Mutating a nanobody against a DUF721 protein

The surface this nanobody covers is mostly helical, with aliphatic side chains and a tryptophan set among glutamines and glutamates. It belongs to a DUF721 domain-containing protein from Gemmatimonadota. All structures and outcomes here are computed predictions, and none has been measured.

The target sequence, which may be one domain of the protein: MPDRPSRPTPLGDVLASVLAQAGITDRVAQASVVPEWASLVGAQIAAVTEPLSVAPDGTLFVAVTTHAWMTELSLLEPELLKQLNGVPGRPPIGRLRLVLKR

The starting nanobody: QVQLQESGGGSVQAGGSLRLSCVASGSIGSIFFRDWYRQAPGKQRELVAGILRLGATYYGDFVKGRFTISRDNAKNTVYLQMDSLKPEDTAVYYCAAQGFGSPGRIYEYWGHGTQVTVSS

Co-folded model of the target and the binder:
């Protein structure tokens, strides 16, 4: 059963609360890409990367250990996005932003 | 699909060298990772070396500079040069290829393996 407030609230307030909760739920679901990173991109990529955060605009920030790997992963961005976005019901990651670790 | 064929295995005394080759054929355009793995009896399979489409390489910790991965794109062939071989390097060596397919799927292709035996 869904939780209910202990007092009735105006319909407009209930609707606004539901919409705000849906926005938070979407961002939490989108951020789940961070703990799932290794399974989504594979062990080789995971070993040289660290997913940091997902910005509100859908940008995933990833630290990479070397410039050479940054260049290779930049070439792969479309394929990586397909892997990250293959999970149903999760708002898509729109782009990767790669930064050098440290 | 992709087919991988290893060659170059054999027996060698400690301190010696071998060069393994892995030829890929089939629908290789989706492949991004070309790797070598090894497995000794009773042990888990472990990464030896890998090479990416643009040439970045990576190695297992035990390699310590003794092995070098390289490739010839014209022949769709990846090589593993193994120098300063030790008895601990005795294993079946597998080449592998990995590529992205449908969303959420990584395709893996494996060769049949080639035996490397290093005697003391």
């Amino acid at each position: 059963m869904p939780d209910r407030p202990s007092r009735p609230t105006p319909l407009g307030d209930v609707l606004a609360s539901v919409l705000a909760q849906a926005g938070i739920t979407d961002r939490v679901a989108q951020a789940s890409v961070v703990p799932e990173w290794a399974s989504l991109v594979g062990a080789q990529i995971a070993a040289v990367t660290e997913p940091l955060s997902v910005a509100p605009d859908g940008t995933l920030f990833v630290a990479v250990t070397t410039h050479a790997w940054m260049t290779e992963l930049s070439l792969l961005e479309p394929e990586l996005l397909k892997q990250l976005n293959g999970v149903p019901g999760r708002p898509p990651i729109g782009r990767l932003r790669l930064v050098l670790k440290r | 699909q992709v087919q991988l064929q290893e060659s170059g295995g054999g027996s060698v005394q400690a301190g010696g060298s071998l060069r393994l080759s892995c030829v890929a054929s089939g629908s290789i355009g989706s492949i991004f990772f070309r790797d070598w793995y090894r497995q000794a009896p009773g042990k888990q399979r472990e990464l030896v070396a890998g090479i990416l489409r643009l040439g970045a390489t990576y190695y297992g910790d035990f390699v310590k500079g003794r092995f070098t991965i390289s490739r010839d794109n014209a022949k769709n062939t990846v090589y593993l040069q193994m120098d300063s071989l030790k008895p601990e390097d005795t294993a079946v060596y597998y080449c592998a290829a990995q590529g992205f397919g449908s969303p959420g799927r990584i395709y893996e292709y494996w060769g049949h393996g080639t035996q490397v035996t290093v005697s003391s």

Residues are numbered sequentially along each chain, not by an antibody scheme. Every mutation is in the nanobody, and each variant is built on and compared with the baseline, the best design so far.

The first variant combines Leu54Phe in CDR2 with Gln98Phe in CDR3. The starting design has no reliable placement on the target, so neither old residue has known contacts. The variant is predicted to bind better and becomes the baseline. Phe54 lies against the target's Glu72, Leu75 and Leu76, with its backbone hydrogen-bonded to Glu72, while Phe98 rests on the target's Gln44. The rings plausibly bury more nonpolar surface, though their contributions cannot be separated here.

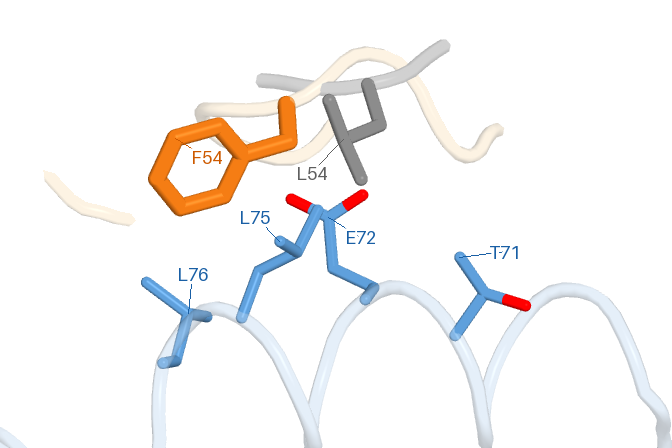
Leu54Phe near the target's Glu72, Leu75 and Leu76, with the old side chain gray, the new one orange and target residues blue. The close-ups each come from a single predicted structure, whose polar contacts are dashed; a bond that most other predictions lack is treated as absent in the text.

Phe54Asn replaces the ring on the target's Glu72, Leu75 and Leu76 with a small amide. The predicted effect is strongly negative, and the nanobody no longer docks convincingly. A polar side chain is probably a poor cover for leucines.

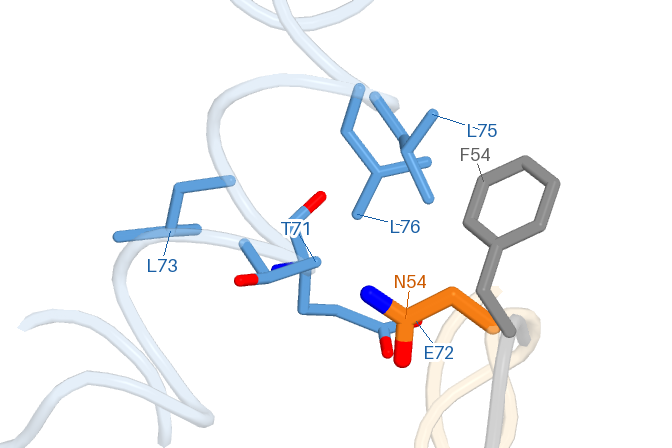
Phe54Asn laid onto the earlier pose, near the target's Glu72, Leu75 and Leu76.

Phe54Val changes the same ring, together with Pro103Gln at a CDR3 residue touching the target's Gly86. This variant is predicted to bind far worse and has no dependable pose. Valine is hydrophobic but may be too short to span the leucines, although the lost proline could also matter.

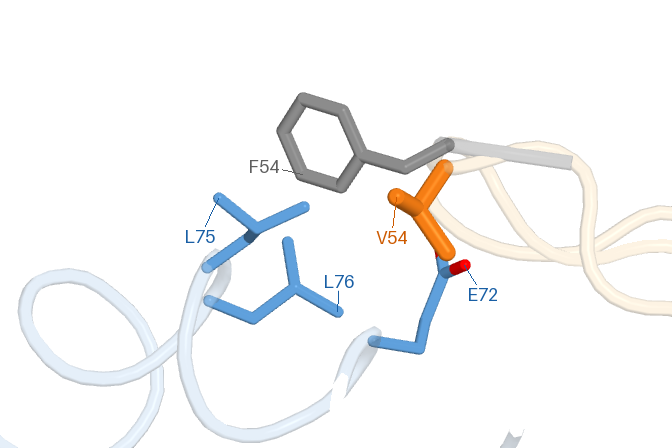
Phe54Val laid onto the earlier pose, near the target's Glu72, Leu75 and Leu76.

Arg105Met alters a CDR3 residue that only grazes the target's Gln83. Predicted binding is about the same, so the baseline stays. The Met105 backbone hydrogen-bonds to Gln83, and the nanobody's Tyr37 gains a bond to the target's Gln44. The arginine's charge appears dispensable.

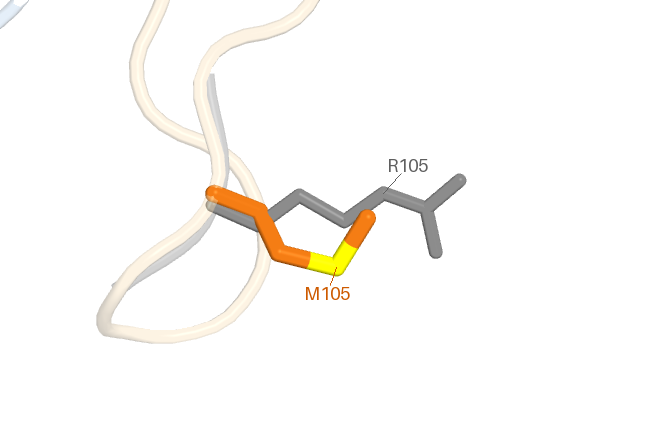
Arg105Met, with no target residue close enough to be drawn.

Phe54Asn returns at the leucine patch, now with Gly104Thr, where the glycine backbone hydrogen-bonds to the target's Gln83. The pair is predicted to weaken binding greatly, leaving no credible pose. Phe54Asn does this alone, so little can be learned about the threonine.

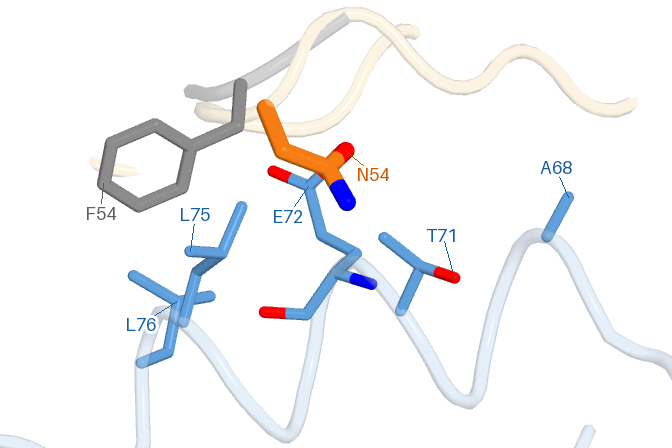
Phe54Asn laid onto the earlier pose, near the target's Thr71, Glu72, Leu75 and Leu76.

In CDR1, Phe33Tyr adds a hydroxyl to a ring lying on the target's Gln44 and Ile45. The prediction hardly moves, and the mutation is not kept. Tyr33 touches the same residues, while the nanobody's Asp35 and Phe98 lose their contacts with Gln44. Either ring seems to fit.

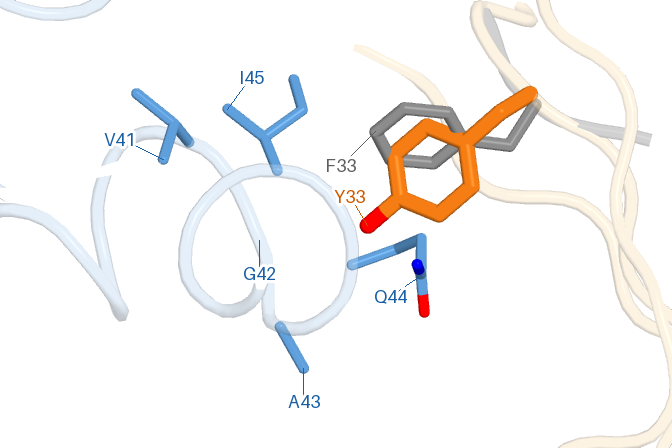
Phe33Tyr near the target's Val41, Gln44 and Ile45.

Ala56Thr enlarges a CDR2 residue that touches the target's Glu72 and bonds to it through the backbone. This variant is predicted to bind better and is the new baseline. Thr56 keeps the backbone bond, adds a side-chain hydrogen bond to Glu72, and reaches the target's Ala68 and Trp69. Threonine likely suits this mixed spot by offering a hydroxyl to the carboxylate and a methyl to its nonpolar neighbors.

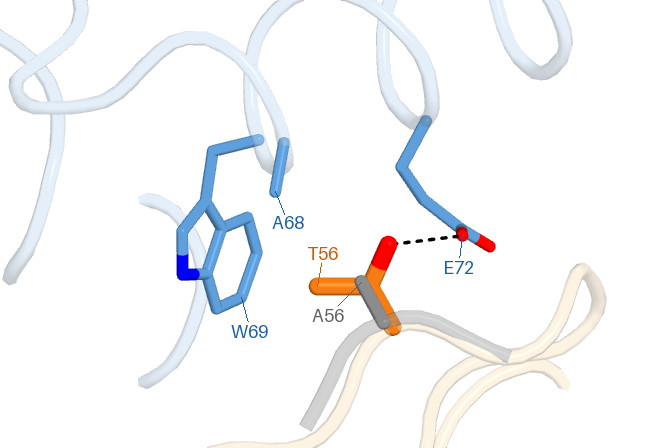
Ala56Thr near the target's Ala68, Trp69 and Glu72.

Next come Leu52Asp and Phe100Val. Leu52, in CDR2, sits against the target's Trp69 and Glu72, and Phe100, in CDR3, against its Leu80 and Gln83. The predicted effect is strongly negative, with no trustworthy pose. An aspartate could repel Glu72 and a valine could leave Leu80 uncovered, so either or both may be responsible.

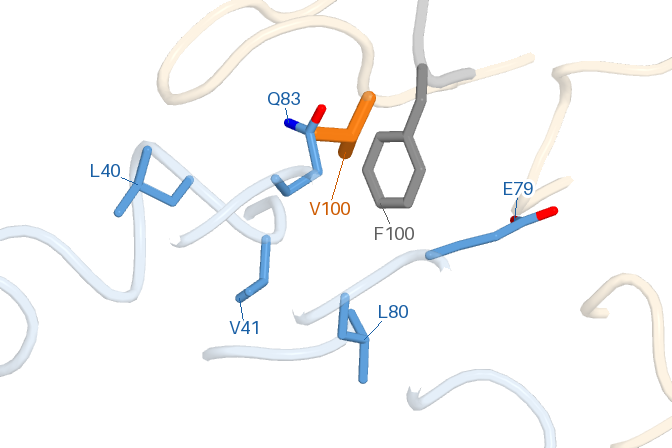
Phe100Val laid onto the earlier pose, near the target's Val41, Leu80 and Gln83.

Leu52Trp with Phe100Asp changes those same contacts, putting bulk at the first and charge at the second. Predicted binding is again far worse, and the placement becomes uncertain. Tryptophan may crowd the target's Trp69, while aspartate is an unlikely partner for its Leu80.

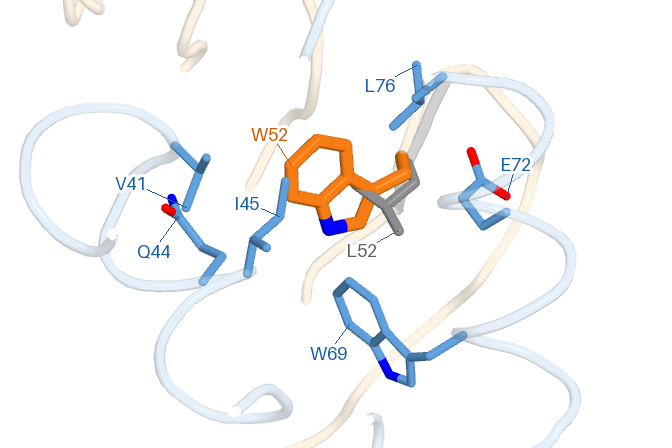
Leu52Trp laid onto the earlier pose, near the target's Trp69, Glu72 and Leu76.

Asp35Gln lengthens and neutralizes a CDR1 side chain that hydrogen-bonds to the target's Gln44. It is predicted to weaken binding. Gln35 merely brushes Gln44. The nanobody's Phe33 gains contact with the target's Trp69, but in CDR2, Arg53, Thr56 and Tyr58 lose contacts with Glu72, Trp69 and Gln44, respectively. The short carboxylate probably accepts a well-placed bond that helps seat the nanobody.

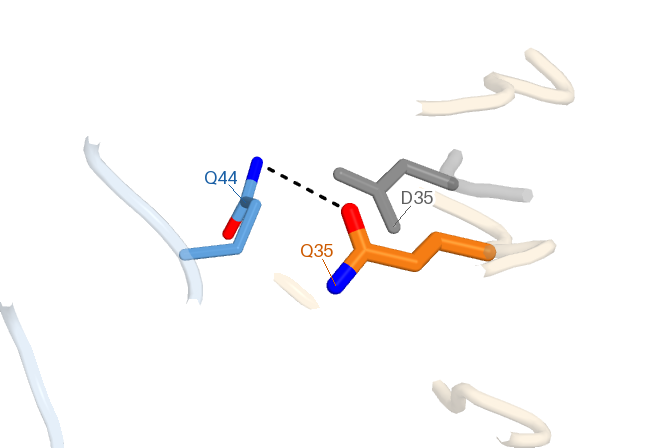
Asp35Gln near the target's Gln44.

Phe54Val, at the leucine patch, is now paired with Ile106Thr, whose CDR3 isoleucine covers the target's Leu40, Val41 and Gly42. The variant is predicted to bind much worse and finds no reliable pose. Both mutations remove nonpolar surface, a likely cause, but neither is tested alone.

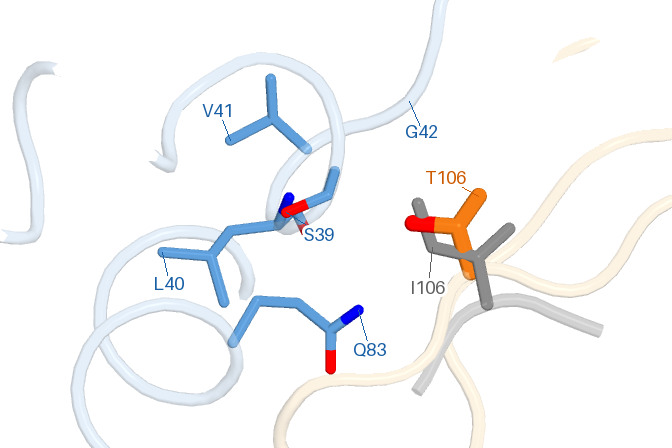
Ile106Thr near the target's Leu40, Val41, Gly42 and Gln83.

Leu52Ala trims the side chain against the target's Trp69 and Glu72, while Arg105Pro replaces a residue whose backbone, in the current baseline, bonds to the target's Gln83. Together they are predicted to strengthen binding greatly, and both enter the baseline. Ala52 retains the leucine's partners, and Pro105 makes only glancing contact with Gln83. Elsewhere, the nanobody's Phe33 reaches Trp69, and its Gly101 and Ser102 backbones bond to Gln83. Alanine may allow closer seating and proline may stiffen CDR3 in a useful shape, but the credit belongs to the pair.

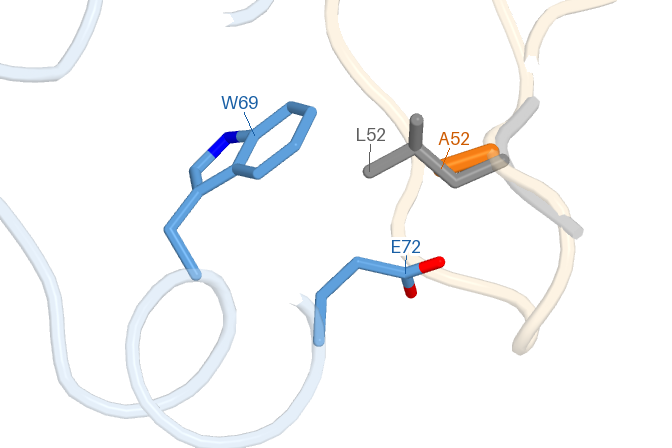
Leu52Ala near the target's Trp69 and Glu72.

Phe98Ile and Phe100Asp replace both CDR3 rings, one on the target's Gln44 and the other now on its Val41, Glu79, Leu80 and Gln83. The predicted effect is strongly negative. Ile98 makes no lasting contact. Asp100 forms a salt bridge with the target's Lys82 and a hydrogen bond to Gln83, and the nanobody's Arg53 pairs with the target's Glu79. Such exposed polar contacts apparently cannot repay the lost packing.

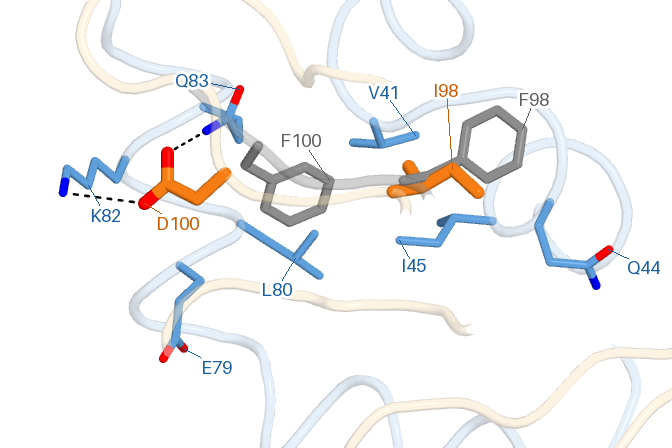
Phe98Ile and Phe100Asp near the target's Val41, Gln44, Leu80, Lys82 and Gln83.

Tyr58Leu replaces a CDR2 ring on the target's Gln44 and Trp69, and Pro103Gly removes the proline on its Gly86. Predicted binding is essentially unchanged, and the baseline stands. Leu58 keeps only Trp69, Gly103 bonds to the target's Gln83 through its backbone, and other contacts shift. Gains and losses may cancel.

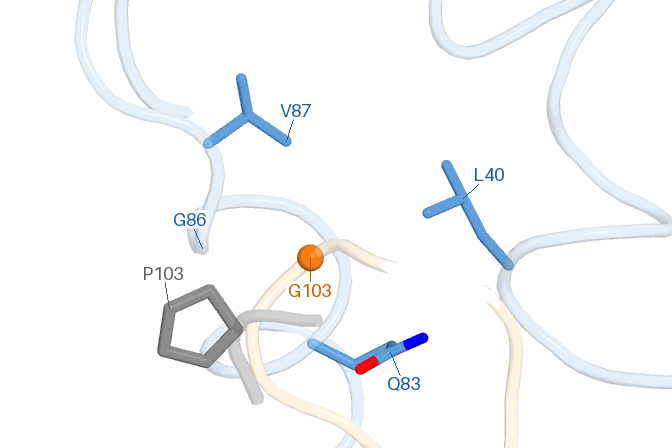
Pro103Gly, with the old binder laid onto the new pose, near the target's Gln83 and Gly86.

Gly104Ser adds a side chain where the backbone bonds to the target's Gln83. The predicted effect is neutral, and glycine is retained. Ser104 only skims the target's Leu40 and Gln83, and the nanobody's Ile106 loses Leu40. The contacts do not explain why these losses cost so little.

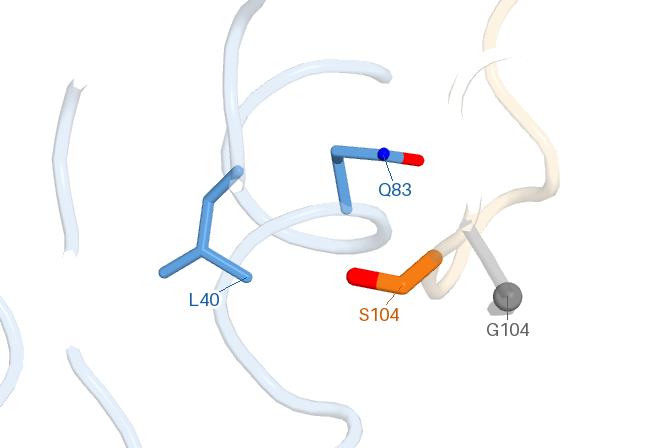
Gly104Ser near the target's Leu40 and Gln83.

Phe98Leu and Phe100Tyr alter the ring on the target's Gln44 and the ring on its Val41, Glu79, Leu80 and Gln83. This variant is predicted to bind worse. Leu98 scarcely reaches Gln44. Tyr100 keeps most of the packing and hydrogen-bonds to the Val41 backbone, but the nanobody's Gly101 and Ser102 lose their bonds to Gln83. The hydroxyl may displace the loop, or the missing ring at 98 may be the cause.

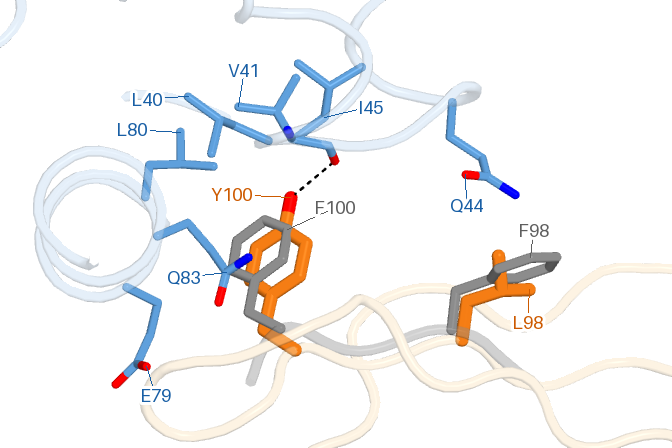
Phe98Leu and Phe100Tyr near the target's Val41, Gln44, Leu80 and Gln83.

The best design overall carries Leu52Ala, Leu54Phe, Ala56Thr, Gln98Phe and Arg105Pro. It has a confidently modelled interface and is predicted to bind far better than the start.

Its sequence: QVQLQESGGGSVQAGGSLRLSCVASGSIGSIFFRDWYRQAPGKQRELVAGIARFGTTYYGDFVKGRFTISRDNAKNTVYLQMDSLKPEDTAVYYCAAFGFGSPGPIYEYWGHGTQVTVSS

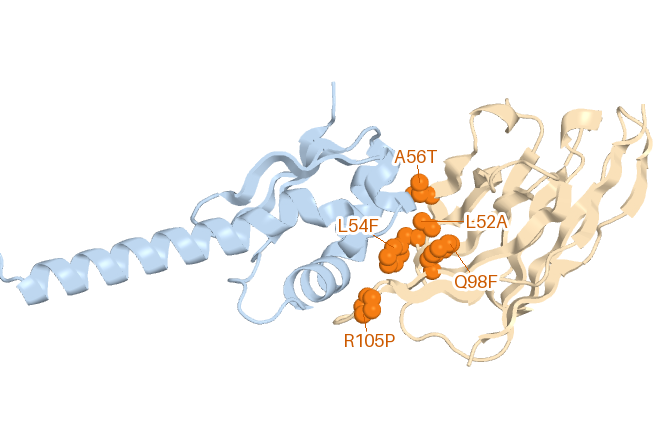
The whole final complex, with the target pale blue, the nanobody pale orange and the side chains that differ from the start as orange spheres.

Against this target, the predictions favor aromatic cover on the nonpolar patches, supported by short polar side chains. The clearest single-mutation evidence supports the nanobody's Phe54 over the target's Leu75 and Leu76, Thr56 bonding to Glu72, and Asp35 bonding to Gln44. Position 33 accepts phenylalanine or tyrosine. Paired mutations suggest keeping Phe98 on the target's Gln44 and Phe100 between its Val41 and Leu80. They also favor a small Ala52 beside its Trp69 together with Pro105, in a CDR3 whose backbone bonds to the target's Gln83. The nanobody's Ile106 covers Leu40 and Val41, though its own contribution is unresolved.

The predictions disfavor a small or polar residue at 54, glutamine at 35, and combinations that put bulk or negative charge at 52 or replace Phe100. New hydrogen bonds and salt bridges are not enough to improve predicted binding when they come at the cost of aromatic packing.